# Shaping a minibinder against the lipoprotein YiaD

The target, inner membrane lipoprotein YiaD from Cardiobacteriaceae (possibly one domain of it): MKTKYSSYLSLVVALILSGCTGMTQNQEAALGAAVGAVAGGVLGHQVNHKNGRYVGAVAGALAGAAIGNYMNRQQEQLQQQLQGTGVNVSRINESTLQLNIPGDVLFATNQYQIQPNFYSTLNTVAQTLNQYPQTIVHVYGYTDNTGNANYNLGLSERRANSAAQYLMSQGVNPQRIVVRGFGENYPRASNATAQGRQQNRRVEIFIKAIDQNNPNAAYQPMH

The starting binder, 65 residues long: DKYPDDEISLFYQRVKLIPKLGDFTKEQLLIYAKANARPEVYAYFEKKYGNLSLEDILKEMKKLA

In silico complex, binder last:
Amino acid sequence: MKTKYSSYLSLVVALILSGCTGMTQNQEAALGAAVGAVAGGVLGHQVNHKNGRYVGAVAGALAGAAIGNYMNRQQEQLQQQLQGTGVNVSRINESTLQLNIPGDVLFATNQYQIQPNFYSTLNTVAQTLNQYPQTIVHVYGYTDNTGNANYNLGLSERRANSAAQYLMSQGVNPQRIVVRGFGENYPRASNATAQGRQQNRRVEIFIKAIDQNNPNAAYQPMH
Amino acid sequence: DKYPDDEISLFYQRVKLIPKLGDFTKEQLLIYAKANARPEVYAYFEKKYGNLSLEDILKEMKKLA
Repeated sequence: MKTKYSSYLSLVVALILSGCTGMTQNQEAALGAAVGAVAGGVLGHQVNHKNGRYVGAVAGALAGAAIGNYMNRQQEQLQQQLQGTGVNVSRINESTLQLNIPGDVLFATNQYQIQPNFYSTLNTVAQTLNQYPQTIVHVYGYTDNTGNANYNLGLSERRANSAAQYLMSQGVNPQRIVVRGFGENYPRASNATAQGRQQNRRVEIFIKAIDQNNPNAAYQPMH
Repeated sequence: DKYPDDEISLFYQRVKLIPKLGDFTKEQLLIYAKANARPEVYAYFEKKYGNLSLEDILKEMKKLA
């Protein structure tokens, strides 16, 4: 009798299903393609008061029809809580929010250590990301066009990494976080003026909803 | 050239913080790496690590730290 083959097939199916049900919230976002759409929608619908904030409300991915309202609530909360901080919150599309953080508020000149007076603002961002875990968080660093271009690539990468590591220290799952430095590429304003260069020195955070029908799409870069 | 290895080292420092990293598939790690790397750095990563098992990729990246 070939019970090993039957057991192997059962184990493969059980491992796939066990991976979906036994995985932490942190791993579900990155494993969304393996988990599939059903787990995200079903678990998110069945919120349980006794089990707290994570298990009942989180499944790793969102039903497509729910994305708009999910992102609306997240946008409203961020806009309200980040007023006066220097962080701009905007909506890119149905599934994507953008935070623009001026580099001069976040870092000293040529530094990538986060200035301590900005920690409370980043704590607020992390708290919202933890309340809305079905997103992939892209953290992008940029410079103006002054100085060496390769140096600027390195500085922007380290700056984006510093912001991302702080968010992770505040509980944001590393699987949700994508880090890129772009140096002086993709300016948002003219480098010909001091004001334009200041606008180009920035960190942008894109918060992209995980669609249960195409979970890996949230990892696609904005550039 | 050590430039791509520096970026891969920063990437590894984030990856090692992922809880239950052993539950990743190789495909999932490659998707994550592609998202976290410039195209030329990812091409270097894939050439260097793409034929390795997940476990061996993690071991090799750890050596860069």

At the outset, binder helix 1 lies against target Asn161, Met168 and Pro174, while helix 2 meets target Gln175, Tyr219 and a strand running through Ile177, Val178 and Val179. All structures and outcomes here are computed, and none rests on experiment. Each variant mutates the incumbent, the best binder so far, and is compared with it; mutations carry forward only when a variant takes that place.

## The two helices and their target partners

Q: What consequence does p.Arg14Asp/p.Lys20Glu have for binding?

A: Predicted binding becomes much weaker. In the incumbent, Arg14 on helix 1 hydrogen-bonds to target Asn161 and rests against Met168 and Val179; binder Lys20 has no steady partner. The variant has no reliable bound position. Short, charged aspartate plausibly suits that hydrophobic patch poorly, though either mutation could contribute.

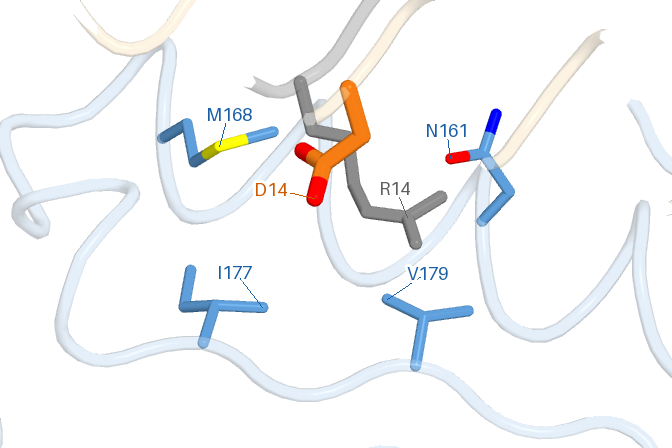
p.Arg14Asp overlaid on the earlier pose, with the old side chain gray, the new one orange, and target residues including Asn161, Met168 and Val179 blue. The close-ups each come from a single predicted structure, whose polar contacts are dashed; a bond that most other predictions lack is treated as absent in the text.

Q: How would you describe the impact of p.Tyr32Ile/p.Ala37Tyr?

A: Strongly negative, by prediction. Binder Tyr32 on helix 2 hydrogen-bonds to the target backbone at Pro174 and Ile177 and leans on Gln175 and Tyr219; binder loop residue Ala37 grazes target Arg180. No convincing complex emerges. Isoleucine lacks the ring and hydroxyl, and tyrosine may crowd the loop.

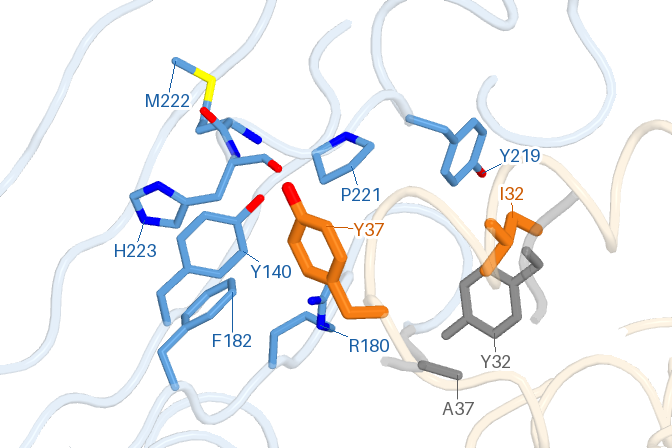
p.Tyr32Ile/p.Ala37Tyr overlaid on the earlier pose, near target Arg180, Phe182 and Tyr219.

Q: What, in summary, does p.Leu10Glu/p.Arg14Ser mean for binding?

A: Greatly reduced predicted binding, with no dependable pose. Binder Leu10 on helix 1 lightly touches target Glu157, Arg158 and Asn161, so a glutamate there may be repelled by Glu157. Serine probably also leaves target Met168 poorly covered.

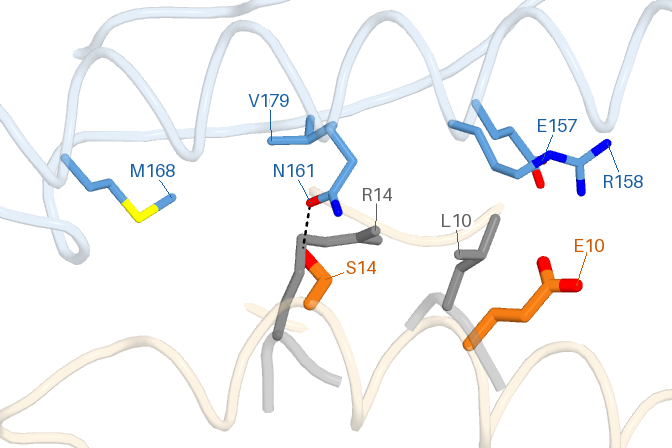
p.Leu10Glu/p.Arg14Ser beside target Glu157, Asn161 and Met168.

Q: Does p.Glu7Ser/p.Ile31Phe compromise binding relative to the incumbent?

A: No, it is a large predicted improvement and becomes the incumbent. On helix 1, binder Glu7 sits near the like charge of target Glu157, whereas Ser7 hydrogen-bonds to it. On helix 2, binder Ile31 scarcely reaches target Asn216, whereas Phe31 lies against target Ala39, Asn216 and Tyr219.

Binder Asp6 also gains a salt bridge to target Arg158, Leu10 settles against target Glu157, and Lys34 gains a backbone hydrogen bond to target Arg180, although Ile18 leaves target Pro174. Relieved repulsion and broader packing probably help, in unknown proportions.

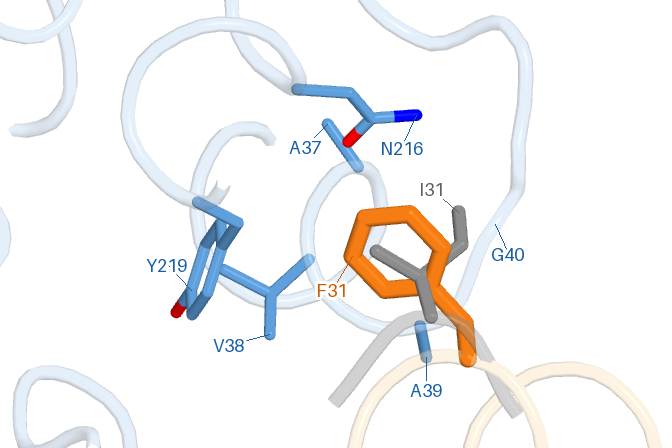
p.Ile31Phe beside target Ala39, Asn216 and Tyr219.

## Helix 2, the adjoining loop and the Gln175 edge

Q: With p.Ile18Lys/p.Gln28Trp, does binding drop?

A: Yes, predicted binding drops sharply. Binder Lys18 on helix 1 touches target Gln175, as isoleucine does. On helix 2, Gln28 only brushes target Val38 and Gly40, while Trp28 meets target Tyr54, Gly56 and Gln175 in a shifted pose. These added contacts do not explain the loss.

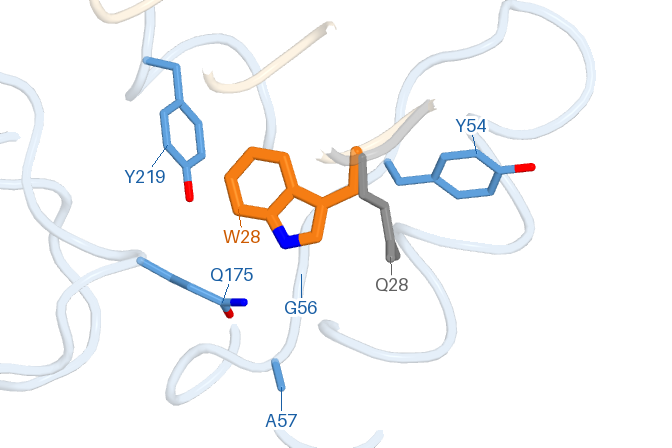
p.Gln28Trp near target Tyr54, Gly56 and Gln175, with the old binder overlaid on the new pose.

Q: Does p.Phe31Gln/p.Asn36Ser favour or disfavour binding?

A: It strongly disfavours modelled binding. Binder Gln31 keeps none of the ring's steady contacts. Binder Asn36 on helix 2 lies against target Val178 and hydrogen-bonds to the Val179 backbone, but serine, apparently too short, only skims that strand. The pose moves, losing the salt bridge to target Arg158 and backbone bonds to Arg180.

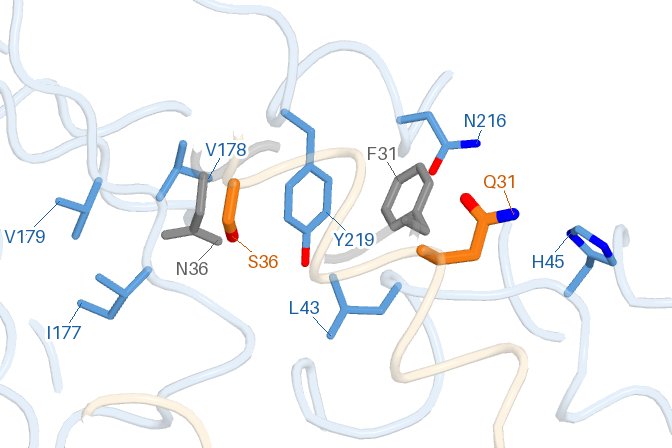
p.Phe31Gln/p.Asn36Ser beside target Val178, Val179, Asn216 and Tyr219.

Q: What consequence does p.Glu27Lys/p.Arg38Leu have for binding?

A: Binding is expected to become much weaker. Binder Glu27 on helix 2 hardly touches target Ala39, and Arg38 in the binder's loop rests on target Leu153. The variant cannot be placed reliably, which these modest contacts leave unexplained.

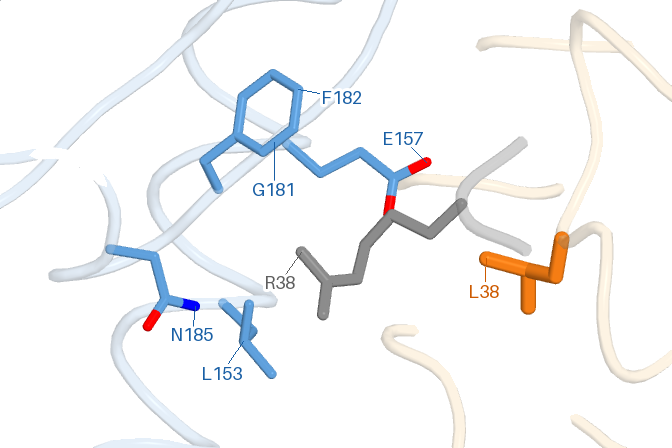
p.Arg38Leu overlaid on the earlier pose, near target Leu153, Glu157 and Phe182.

Q: How would you describe the impact of p.Phe31Asp/p.Ala37Val?

A: Negative, by prediction. Binder Asp31 trades the ring's packing for a salt bridge to target Arg53, while Val37 retains alanine's backbone hydrogen bond to target Arg180. The pose shifts and binder Asp6 loses its salt bridge. The new charge pair seems not to repay these losses.

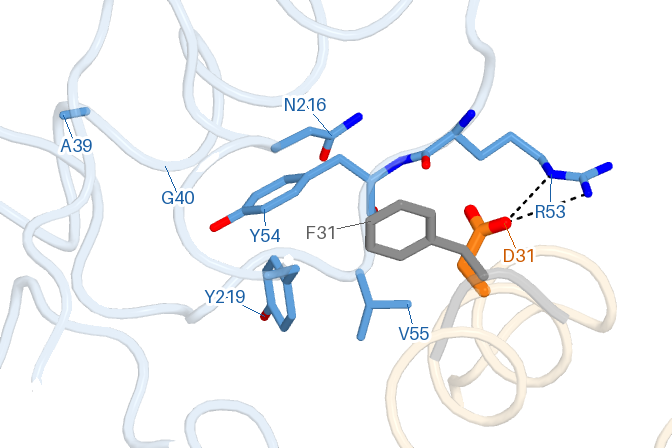
p.Phe31Asp beside target Arg53, Asn216 and Tyr219.

Q: What, in summary, does p.Asn36Trp/p.Arg38Ser mean for binding?

A: Greatly reduced computed binding, without a credible pose. Tryptophan may be too bulky where binder Asn36 bonds to the target strand, and serine is unlikely to reach target Leu153 as Arg38 does. The two effects cannot be separated.

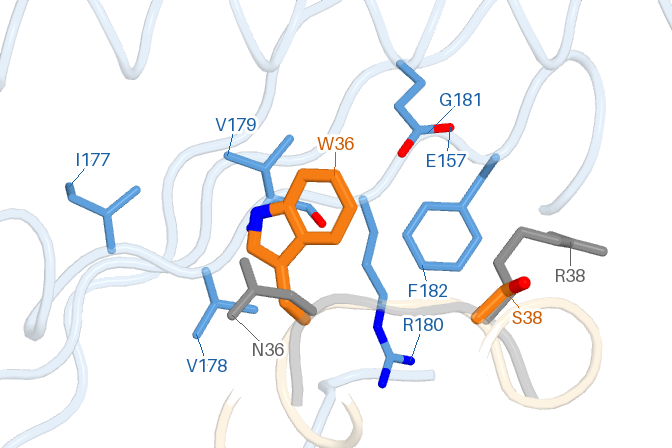
p.Asn36Trp/p.Arg38Ser overlaid on the earlier pose, near target Val178, Val179 and Arg180.

Q: Does p.Ile18Ser/p.Ala35Val compromise binding relative to the incumbent?

A: Yes, it compromises predicted binding. Binder Ser18 gives up isoleucine's packing against target Gln175 and only grazes Pro174. Binder Val35 on helix 2 keeps alanine's contacts with target Arg180 and Tyr219. The shifted pose adds contacts with target Val55 but loses binder Lys34's backbone bond. Reduced packing at position 18 is one plausible cause.

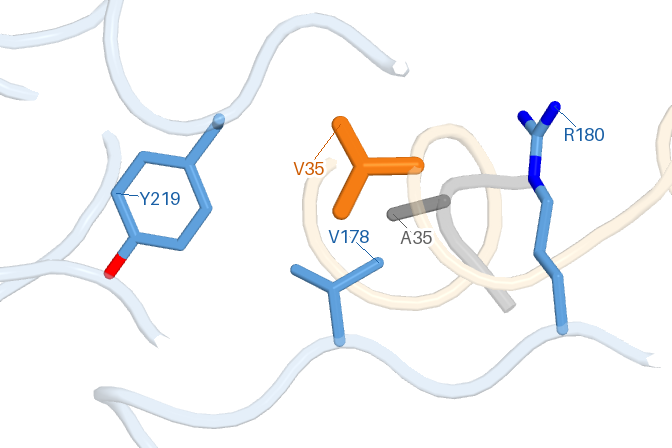
p.Ala35Val beside target Val178, Arg180 and Tyr219.

## The Asn161 helix and the Tyr219 patch

Q: With p.Leu10Glu/p.Arg14His, does binding drop?

A: Yes, modelled binding drops steeply, and no trustworthy pose remains. The incumbent's Leu10 now nestles against target Glu157, Arg158 and Asn161, so glutamate again risks repulsion. Histidine may fail to span target Asn161, Met168 and Val179 as arginine does.

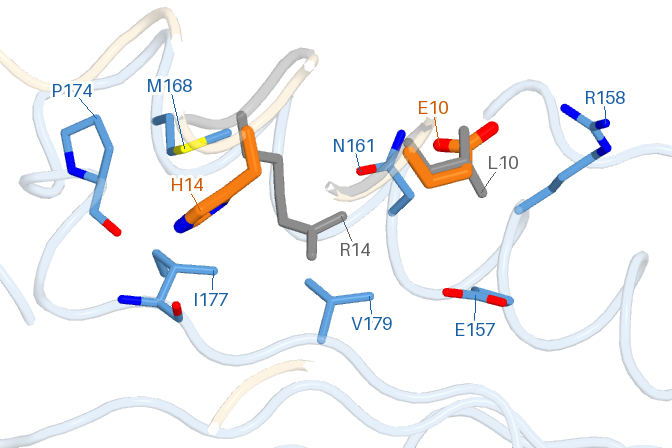
p.Leu10Glu/p.Arg14His overlaid on the earlier pose, near target Glu157, Asn161 and Met168.

Q: Does p.Phe31Ala/p.Ala37Ser favour or disfavour binding?

A: It disfavours predicted binding. In a shifted pose, binder Ala31 touches target Leu31 instead of target Ala39, Asn216 and Tyr219. Binder Ser37 preserves the backbone bond to target Arg180, making the missing ring the likelier cause.

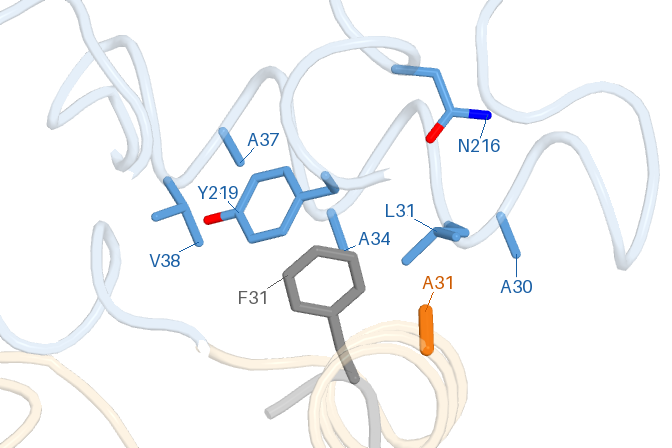
p.Phe31Ala beside target Leu31, Asn216 and Tyr219.

Q: What consequence does p.Arg14Asn/p.Arg38Met have for binding?

A: Computed binding becomes far weaker, with no well-defined complex. Asparagine can form hydrogen bonds but probably offers target Met168 and Val179 less nonpolar surface than binder Arg14. Replacing binder Arg38, beside target Leu153, may also contribute.

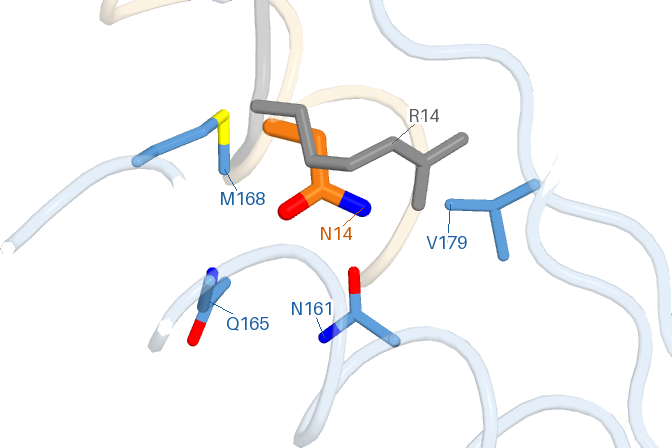
p.Arg14Asn overlaid on the earlier pose, near target Asn161, Met168 and Val179.

Q: How would you describe the impact of p.Ser7Arg/p.Phe31Ala?

A: Strongly negative, by prediction, with no reliable placement. The binder loses both its ring against target Tyr219 and the serine bonded to target Glu157. Since the earlier Ala31 variant still docks, arginine may be too large for position 7 despite its complementary charge.

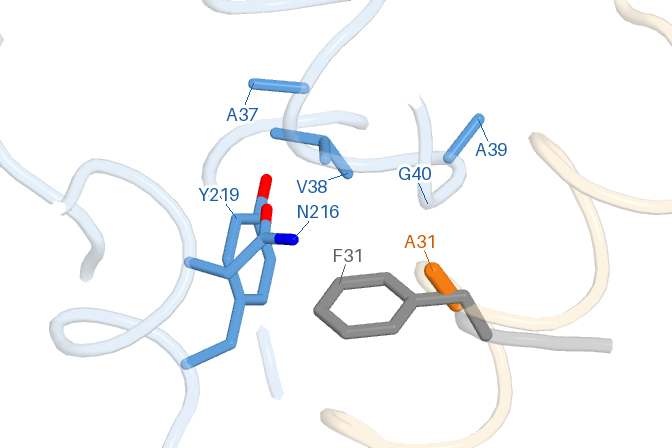
p.Phe31Ala overlaid on the earlier pose, near target Ala39, Asn216 and Tyr219.

Q: What, in summary, does p.Gln13Ser/p.Arg14Val mean for binding?

A: Essentially unaltered predicted binding, so the incumbent stays. Binder Val14 keeps contact with target Met168 but loses Asn161 and Val179. Where binder Gln13 only brushes target Gln165, Ser13 hydrogen-bonds to both Asn161 and Gln165. The pose shifts, replacing binder Asp6's salt bridge with one from binder Arg38 to target Glu157. The two neighbours appear to divide Arg14's polar and nonpolar jobs between them.

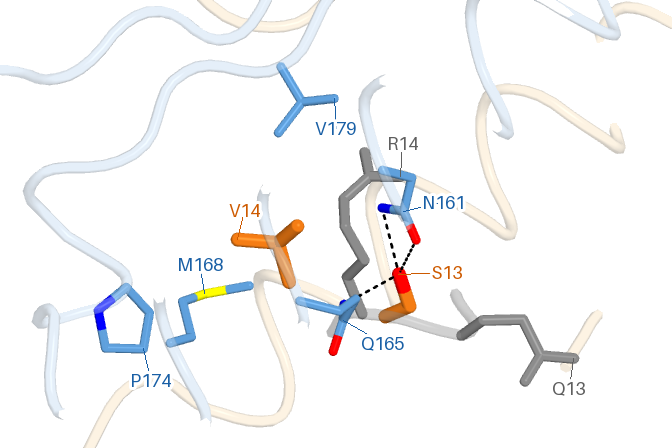
p.Gln13Ser/p.Arg14Val beside target Asn161, Gln165 and Met168.

## The ends of helix 1 and the loop beside Arg180

Q: Does p.Tyr3Arg/p.Ile18Leu compromise binding relative to the incumbent?

A: No, it is a predicted improvement, and both mutations carry forward. Binder Arg3 keeps tyrosine's packing against target Leu153 but loses its hydrogen bond to Glu157. Binder Leu18 reaches target Pro174 as well as Gln175. As the pose shifts, binder Leu17 meets target Ala30 and binder Phe31 meets target Val55. Binder Tyr32 swaps its bonds to the target backbone for one to Gln175, and binder Lys34 loses its backbone bond. Better packing may outweigh the lost bonds, but neither mutation is tested alone.

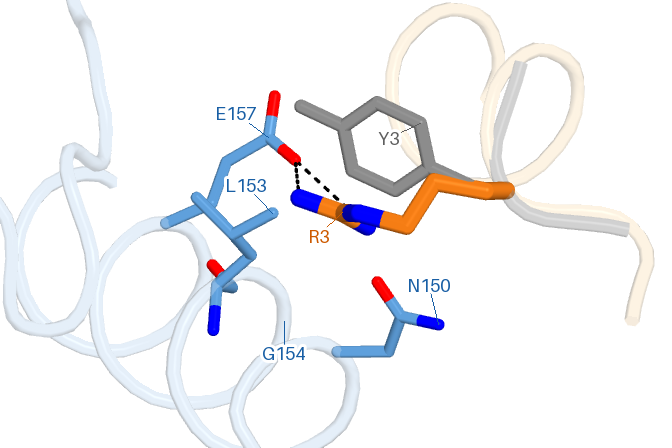
p.Tyr3Arg near target Leu153 and Glu157, with the old binder overlaid on the new pose.

Q: With p.Leu18Ile/p.Ala37Leu, does binding drop?

A: No, predicted binding holds about steady, and the incumbent remains. Binder Ile18 loses target Pro174, while Leu37 keeps the backbone bond to target Arg180. The shifted pose adds backbone bonds from binder Lys34 and Ala35 to that arginine, possibly compensating. Leucine at 18 therefore cannot simply be credited with the previous gain.

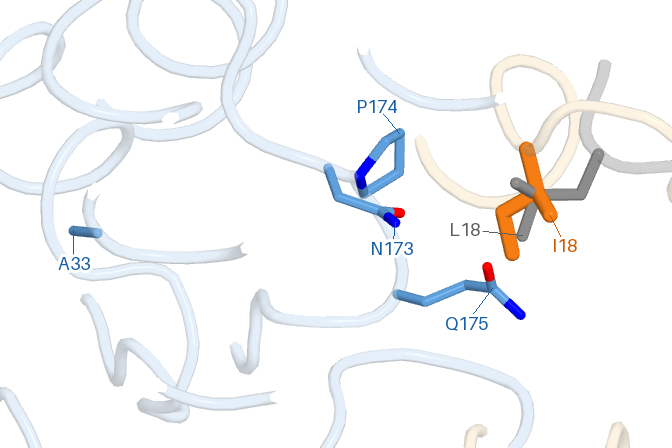
p.Leu18Ile beside target Pro174 and Gln175.

Q: Does p.Ala37Leu/p.Arg38Met favour or disfavour binding?

A: It is predicted to do neither appreciably, and is not kept. Binder Leu37 again preserves the backbone bond. The incumbent's Arg38 now only grazes target Arg180, whereas Met38 lies against Arg180 and Phe182. The pose shifts and binder Leu17 leaves target Ala30, perhaps offsetting that gain.

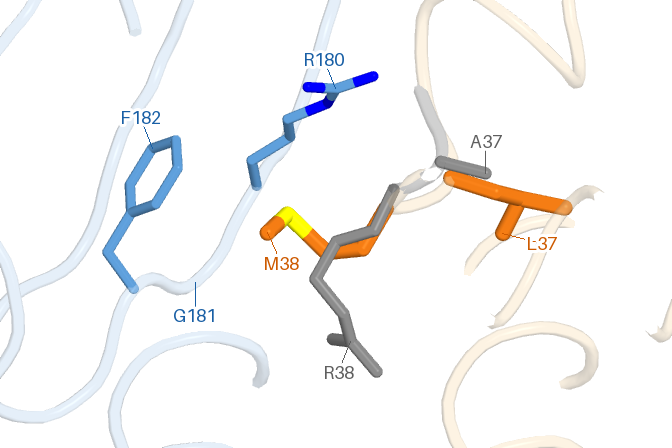
p.Ala37Leu/p.Arg38Met beside target Arg180, Gly181 and Phe182.

## The whole interface

The best design carries p.Tyr3Arg/p.Glu7Ser/p.Ile18Leu/p.Ile31Phe. Its interface is confidently modelled, and its predicted binding is far better than the starting binder's.

Its sequence: DKRPDDSISLFYQRVKLLPKLGDFTKEQLLFYAKANARPEVYAYFEKKYGNLSLEDILKEMKKLA

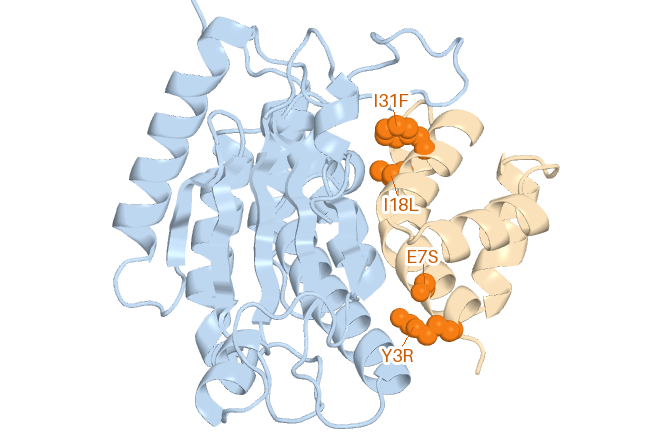
The final complex, with the target pale blue, the binder pale orange and the side chains that differ from the start as orange spheres.

Along binder helix 1, the predictions favour a small hydrogen-bonding residue at 7 and a nonpolar one at 10, both beside target Glu157, with an acid at 6 facing target Arg158. They favour covering target Met168 while hydrogen-bonding to Asn161, through either binder Arg14 or Ser13 with Val14. Leucine or isoleucine suits position 18, beside target Gln175.

On helix 2, they favour aromatic rings at 31 and 32 around target Tyr219, and asparagine at 36 against the target strand. Binder position 37 bonds through its backbone and accommodates alanine or leucine.

Because the mutations come in pairs, the warnings are inferences. The predictions argue against acids near target Glu157, bulk at 7 or 36, small or polar replacements at 18 or 31, and shorter polar residues at 14. Extra contacts alone do not ensure a better predicted binder.